Reading a Minibinder Interface on a DUF2147 Protein

The binder covers a stretch of strands and neighboring loops on a DUF2147 domain-containing protein from Burkholderiales, a surface mixing aromatic and charged side chains. The starting design has 64 residues and three helices. All structures and binding effects here are computed, not measured.

Target sequence: MKMSTVFAGMLIGASVGHAQAQDNGDDFVGYWKTAQGEGIVQLQRCPLYKNAPPTALCGVIVWDAEVKNPRRSTSLDCNRKVFEASKFDGGVWREGWAFDTRKRKFYSAKLRLKGGNLHVRAYVGSEINGETEIFTRVAEVPPGCADRKPESISVNGAGR

Starting binder: SIEDMSDEEMYDEIQRLMAGMTAEEREAFFEYAEEEDRRLGLEEVSIRTYLEALLAFLRLRRRQ

Predicted structure:
């Protein structure tokens, strides 16, 4: 038996250190503070029994800045699902929708990561007519969004 | 039935319906909804009105 097997172990260790980031969109998972700091959205793969396949990405509001208002009791969007996208391709979560709780409006949506920030492109019709908002990753979620009931819901852009 | 649904249930139903739509169908509905608001000069509507509009949109598209 030759001694050459010792060097193969070192090469395998180096290959493990270079493990490719899975280009499956899991780098988007986590907590994201909205562009103006009014909320935090948790992105994660959708729960199995929800109305989305487990390979989709879902977004849920897990913090609302109104929790700091001592007079607020029911005006929060806590625990509301506000995003879903079904396809990850070319570094982009695609075929998505988002609900902007400030504007009370549904949009088509795409997500990109740029410089460690989440770029949320929201549009109606053509993407070129949309807007991009930049969310920042946070490690922790402040308290106060626990068992709040959703308030009455209204929506822009429905007509009759 | 829709007449007994809470606002949260109607919101969840909209999401379920959108999950069964293609991206192109959702974009077409969002355009339709925006056009209707513009044409009628309407502002915010109830979640029930939005769900009813989505159901009507889907019935028209599925007829083809």
């Amino acid at each position: 038996m030759k001694m050459s097997t010792v060097f193969a172990g070192m090469l395998i260790g180096a290959s493990v250190g270079h493990a490719q980031a899975q280009d499956n969109g899991d780098d988007f998972v986590g907590y994201w503070k909205t562009a103006q700091g009014e909320g935090i959205v948790q992105l994660q793969r959708c729960p199995l029994y929800k109305n989305a396949p487990p390979t989709a990405l879902c977004g849920v509001i897990v913090w609302d800045a109104e929790v700091k208002n001592p007079r607020r009791s029911t005006s929060l969007d806590c625990n509301r699902k506000v995003f879903e996208a079904s396809k990850f391709d070319g570094g982009v979560w695609r075929e998505g929708w988002a609900f902007d709780t400030r504007k009370r409006k549904f949009y088509s949506a795409k997500l990109r990561l740029k410089g460690g920030n989440l770029h949320v492109r929201a549009y109606v019709g053509s993407e070129i007519n949309g807007e991009t908002e930049i969310f920042t990753r946070v490690a922790e979620v402040p308290p106060g969004c626990a068992d709040r009931k959703p308030e009455s819901i209204s929506v822009n852009g429905a007509g009759r | 039935s829709i007449e007994d649904m809470s606002d949260e249930e109607m919101y969840d139903e909209i999401q379920r319906l959108m999950a069964g739509m293609t991206a192109e169908e959702r974009e077409a509905f969002f355009e339709y909804a925006e056009e209707e608001d513009r044409r009628l000069g309407l502002e915010e509507v109830s979640i029930r009105t939005y769900l009813e509009a989505l159901l009507a949109f889907l019935r028209l598209r599925r007829r083809q």

Each step makes several swaps in the binder and is compared with the reference, the best design so far.

Problem. Binder E8 rests against target P150, E27 touches target S108 and hydrogen-bonds to Y123, and E34 forms a salt bridge with target K105 beside V124. Would E8G/E27D/E34K be considered an affinity-maturing change?

Solution. No, predicted affinity erodes sharply. None of the new residues keeps a steady contact, and the binder shifts. Lysine at 34 plausibly repels target K105, though the other swaps also remove contacts.

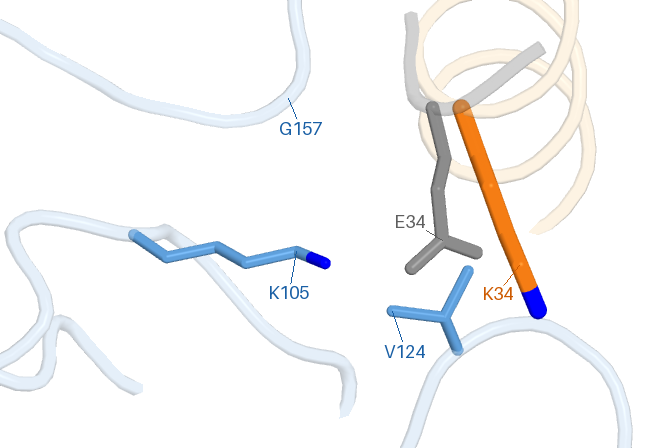
E34K near target K105, V124 and G157, with the old side chain gray, the new one orange and target residues blue. Only one of the repeated predictions is pictured each time, with dashes for its possible hydrogen bonds; the description keeps to bonds found in a majority of the models.

Problem. Binder D7 hydrogen-bonds to the backbone of target I153, A23 touches target E95, and T49 has no steady partner. Would D7E/A23G/T49D tighten or loosen the modelled grip?

Solution. Loosen it. E7 bonds to target S152 instead, G23 only grazes E95, D49 stays unengaged, and binder I47 loses its backbone bond to I153. Glycine may also destabilize helix 2.

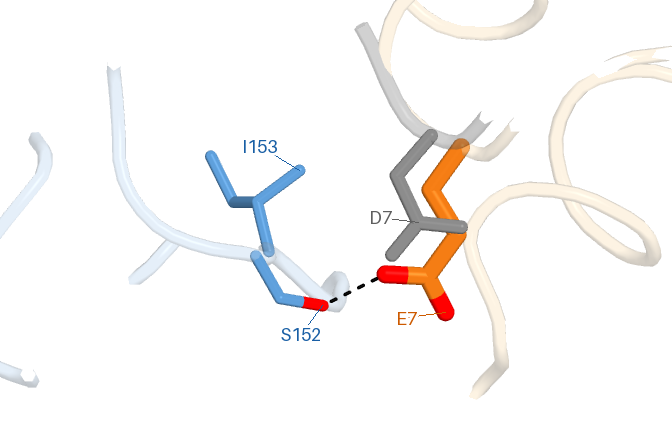
D7E with target S152 and I153.

Problem. Binder Y11 sits among target R80, F99, F106 and I153 and hydrogen-bonds to the K81 backbone, while D7 holds I153. What is the call on D7E/Y11F: keep, cut, or indifferent?

Solution. Indifferent; predicted binding is about flat, so the reference stays. E7 keeps the I153 bond, and F11 keeps all four packing partners without the K81 bond. The ring seems to matter more than its hydroxyl.

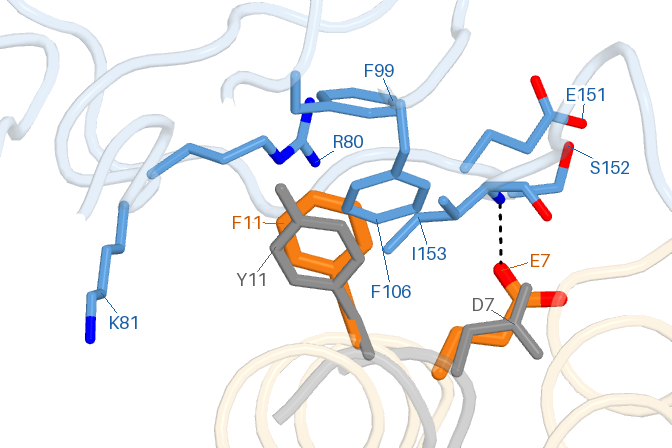
Y11F and D7E with target R80, K81, F99, F106, S152 and I153.

Problem. Say we engineer Y11F/A23G, changing the ring beside target F99 and F106 and the alanine against target E95. Gain, loss, or no real change in binding?

Solution. A predicted loss. F11 packs as in the last step, but G23 hardly reaches E95, and binder D7 and I47 lose their bonds to target I153. Since Y11F was just tolerated, glycine is the likelier culprit.

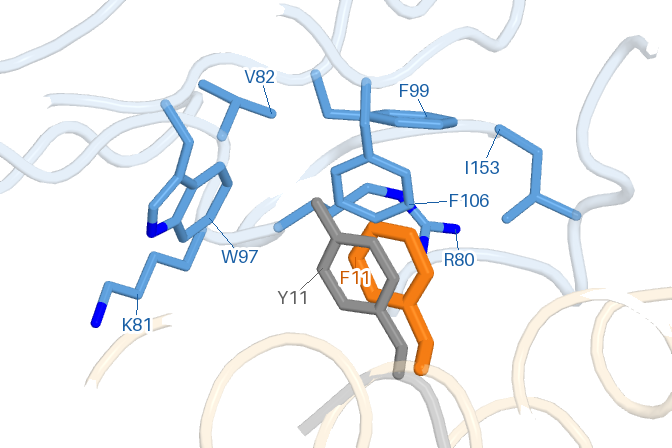
Y11F with target R80, K81, F99, F106 and I153.

Problem. Binder L51, in helix 3, has no steady target contact, while Y11 still sits by target F99 and F106. Does Y11F/L51A compromise binding relative to the reference?

Solution. No, it is a predicted improvement and becomes the reference. F11 keeps its packing and A51 remains off the interface. The binder repositions: D37 gains a salt bridge to target K105 and E31 reaches target V124, while D7 leaves I153 and R26 leaves W97. The smaller residue at 51 may let the helices settle differently, but it is never tested alone.

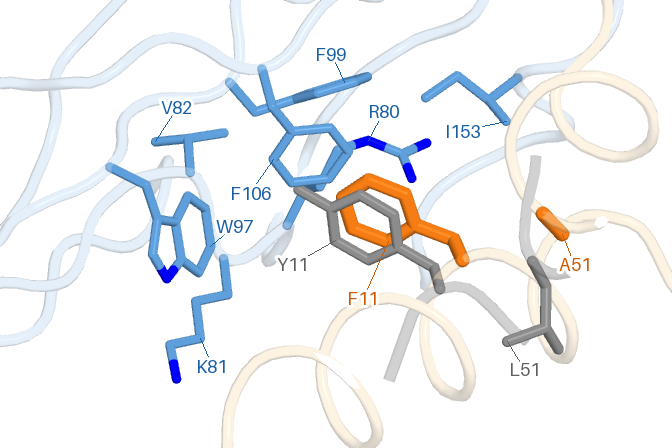
Y11F and L51A with target R80, K81, F99, F106 and I153.

Problem. Binder D7 now hydrogen-bonds to target S154, D12 has no steady partner, and A23 meets target E95. Is this binder improved by D7E/D12A/A23G?

Solution. It appears not; predicted binding worsens greatly. E7 gains a salt bridge to target R104, but A12 and G23 make no steady contact and binder F11 loses target I153. Glycine at 23 is again a suspect.

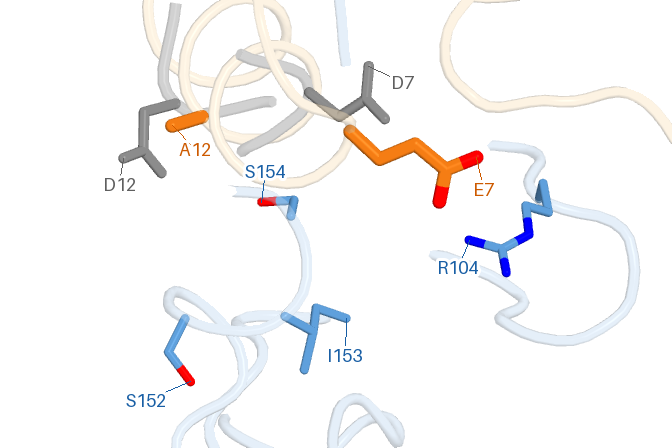
D7E and D12A with target R104, S152, I153 and S154.

Problem. Binder E8 now forms a salt bridge with target R80, touches P150 and bonds to the I153 backbone; A23 lies against target E95. Would E8V/A23N count as affinity-maturing?

Solution. No, modelled affinity erodes. V8 merely brushes target L76. N23 still touches E95, but binder R26 loses its bond to that residue's backbone. Lost polar contacts on both helices could explain the decline.

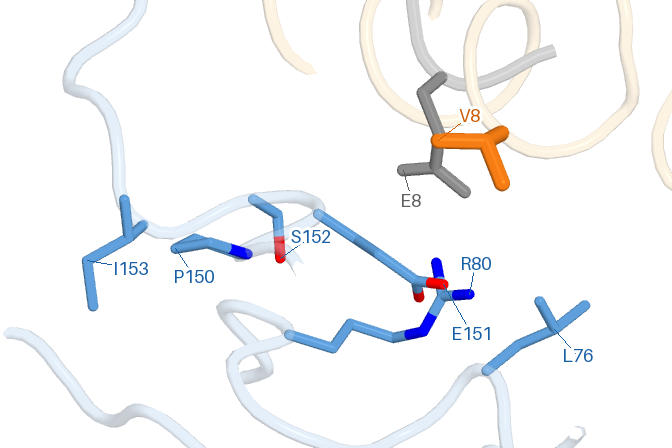
E8V with target L76, R80, P150 and I153.

Problem. Binder R26 hydrogen-bonds to the backbone of target E95, and E31 lies against target V124 and G125. Would R26I/E31K tighten or loosen the grip?

Solution. Loosen it greatly, by prediction. I26 has no steady contact, K31 scarcely meets V124, and the binder moves, breaking its D37 bridge to target K105. Isoleucine cannot donate arginine's side-chain hydrogen bond, which probably contributes.

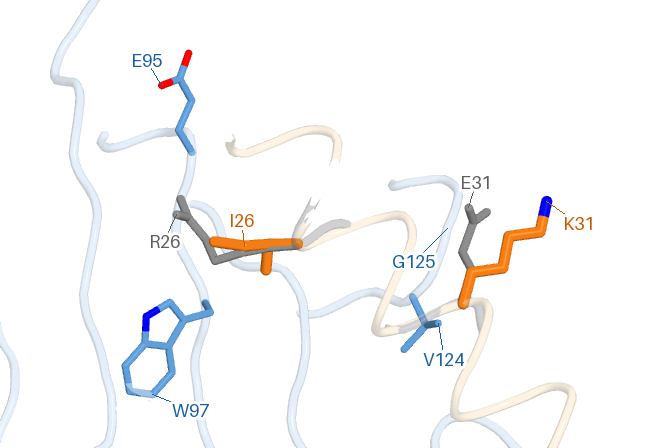
R26I and E31K with target E95, W97, V124 and G125.

Problem. Binder I14 leans on target F106, and loop residue E43 grazes target K105. Keep, cut, or indifferent on I14V/E43P?

Solution. Cut; computed binding worsens. V14 still touches F106, P43 has no steady partner, and binder F11 loses target I153. The shorter valine may fill the space by F106 less well.

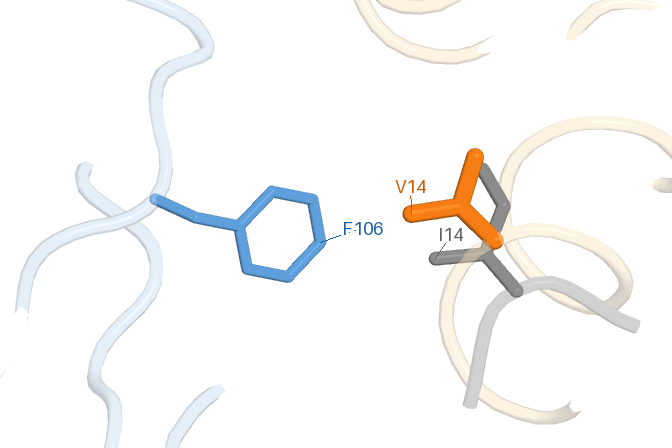
I14V with target F106.

Problem. Binder D7 bonds to target S154, Q15 touches target W97 and bonds to the K81 backbone, and E43 grazes target K105. Say we introduce D7E/Q15V/E43P. Gain, loss, or no real change?

Solution. A predicted gain, making this the reference. E7 pairs with target R104, V15 rests on W97, and P43 stays clear of the target. As the binder shifts, its R26 regains W97, although its E8 and D37 lose their salt bridges and F11 loses I153. Nonpolar valine plausibly suits the tryptophan ring. D7E and E43P have both appeared in losing designs, so Q15V is a tempting but unproven explanation.

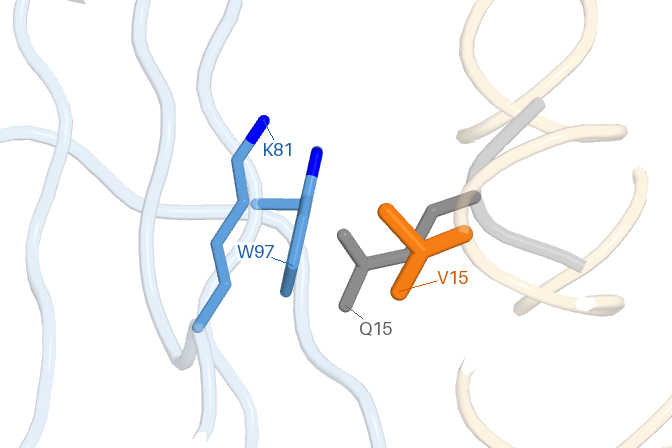
Q15V with target K81 and W97.

Problem. Binder A23 touches target E95, while A33 and L58 have no steady target partners. Does A23G/A33S/L58V compromise binding?

Solution. Yes, heavily in the model. None of the three new residues holds a contact. Binder Y50 loses target K105 and its backbone bond to F106, despite new contacts from binder V15 and D37. All three swaps lower helix propensity, so a less stable scaffold is plausible.

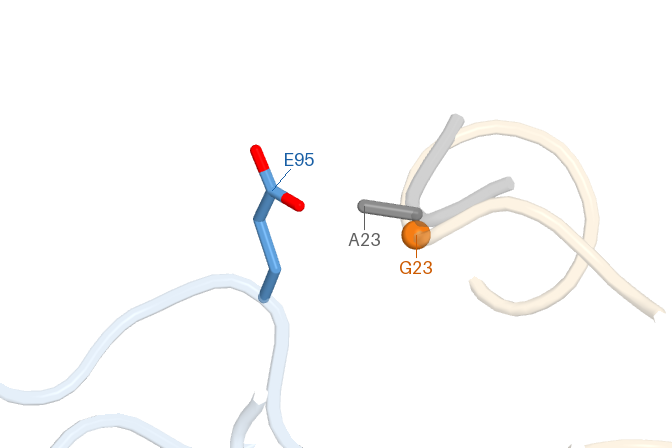
A23G with target E95.

Problem. Binder E8 now only skims target R80, and E35 has no steady contact. Is the binder improved by E8S/E35R?

Solution. It appears not; predicted binding hardly changes, and the reference stands. S8 skims target R80 and E151, and R35 finds no partner. Both positions seem peripheral in this arrangement.

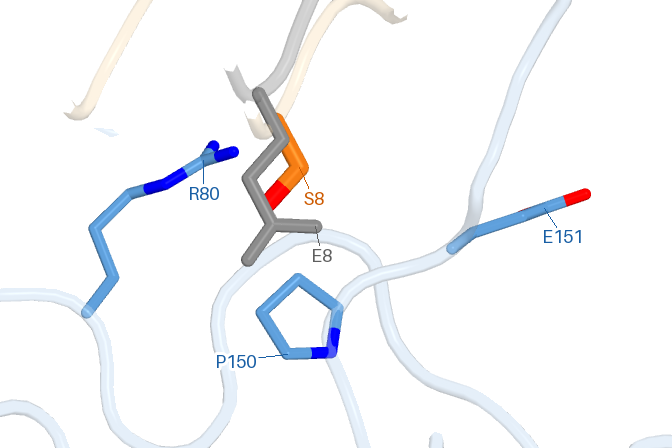
E8S with target R80, P150 and E151.

Problem. Binder F30 spans target W97, F106, Y107 and S108, E31 covers target V124 and G125, and I47 meets target F99. Would F30L/E31W/I47W mature affinity?

Solution. No, expected affinity erodes. W31 keeps the same partners and W47 adds F106, but L30 retains only F106 and Y107. Added bulk elsewhere apparently fails to replace the broad ring at 30.

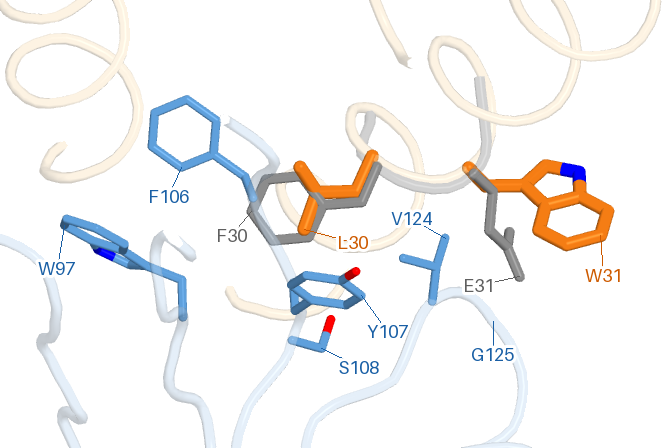
F30L and E31W with target W97, F106, Y107, S108, V124 and G125.

Problem. Binder L58 and R63, both in helix 3, lack steady target contacts. Would L58V/R63A tighten or loosen the grip?

Solution. Loosen it, the model predicts. Neither new residue engages the target, so contacts do not explain this. Valine may support the helix less well than leucine.

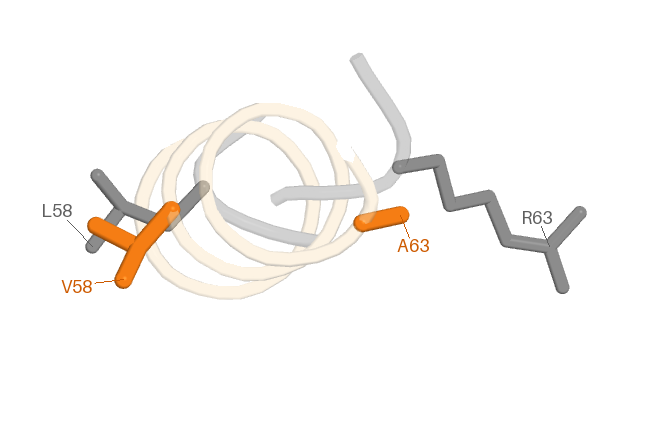
L58V and R63A, with no target residue close enough to draw.

Problem. Binder M18 lies across target W97 and F106, and R26 touches W97 while bonding to the target E95 backbone. Keep, cut, or indifferent on M18L/R26E?

Solution. Cut; predicted binding is far worse. L18 keeps both partners, but E26 only brushes target G96 and W97, and the binder is displaced. Glutamate loses arginine's hydrogen bond and may be repelled by E95.

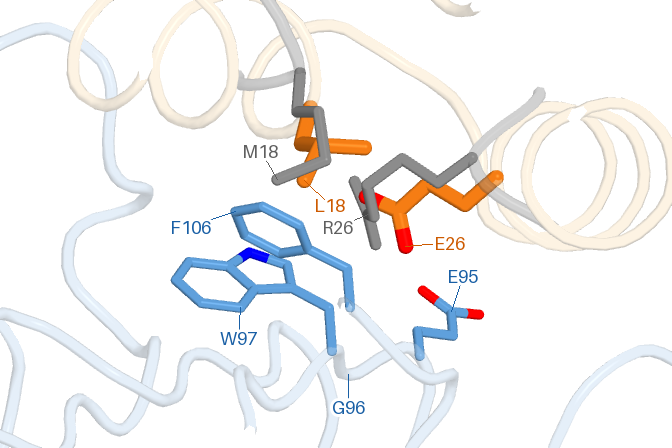
M18L and R26E with target E95, G96, W97 and F106.

Problem. Binder E8 skims target R80, F30 spans target W97 and F106 through S108, and I47 touches target F99. Say we make E8Q/F30I/I47F. Gain, loss, or no real change?

Solution. A predicted loss. Q8 hydrogen-bonds to R80, F47 adds target R104, and binder D37 regains target K105. However, I30 gives up W97 and F106 while picking up target V124, and binder Y50 stops packing against F106. Weaker coverage of the aromatic patch is the likely cost.

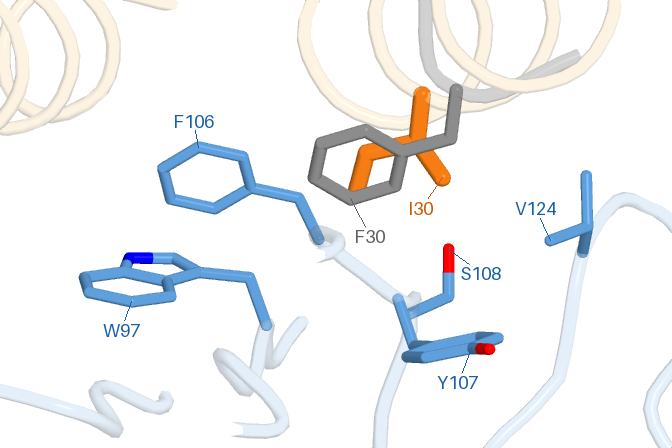
F30I with target W97, F106, Y107, S108 and V124.

The best design carries D7E/Y11F/Q15V/E43P/L51A and is predicted to bind better than the start, with a confidently modelled interface.

Final binder: SIEDMSEEEMFDEIVRLMAGMTAEEREAFFEYAEEEDRRLGLPEVSIRTYAEALLAFLRLRRRQ

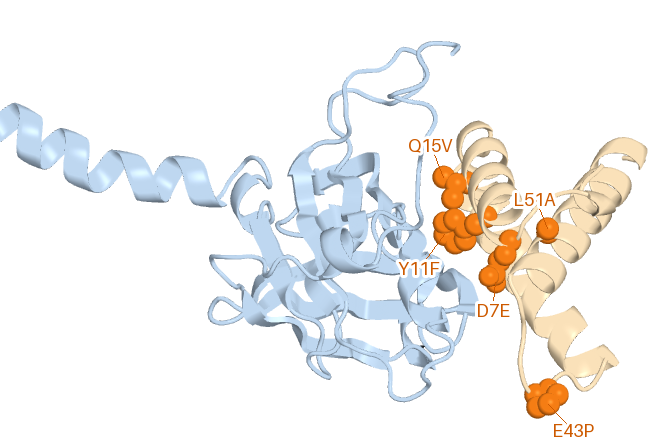
The final complex, with the target pale blue, the binder pale orange and side chains that differ from the start as orange spheres.

The predictions favor a nonpolar cover over target W97, F99 and F106. On the binder, that means aromatic rings at 11, 30 and 50, with aliphatic side chains such as I14, V15, M18 and I47 around them. At the rim, they favor alanine at 23 and arginine at 26 against target E95, and glutamates at 7 and 34 facing target R104 and K105, although the R104 bridge alone does not ensure a gain.

They disfavor glycine at 23, replacing R26, trading the ring at 30 for an aliphatic side chain, and a positive charge at 34. Valine at 58 also accompanies losses despite lying off the interface. Because the swaps come in groups, each of these preferences remains an inference.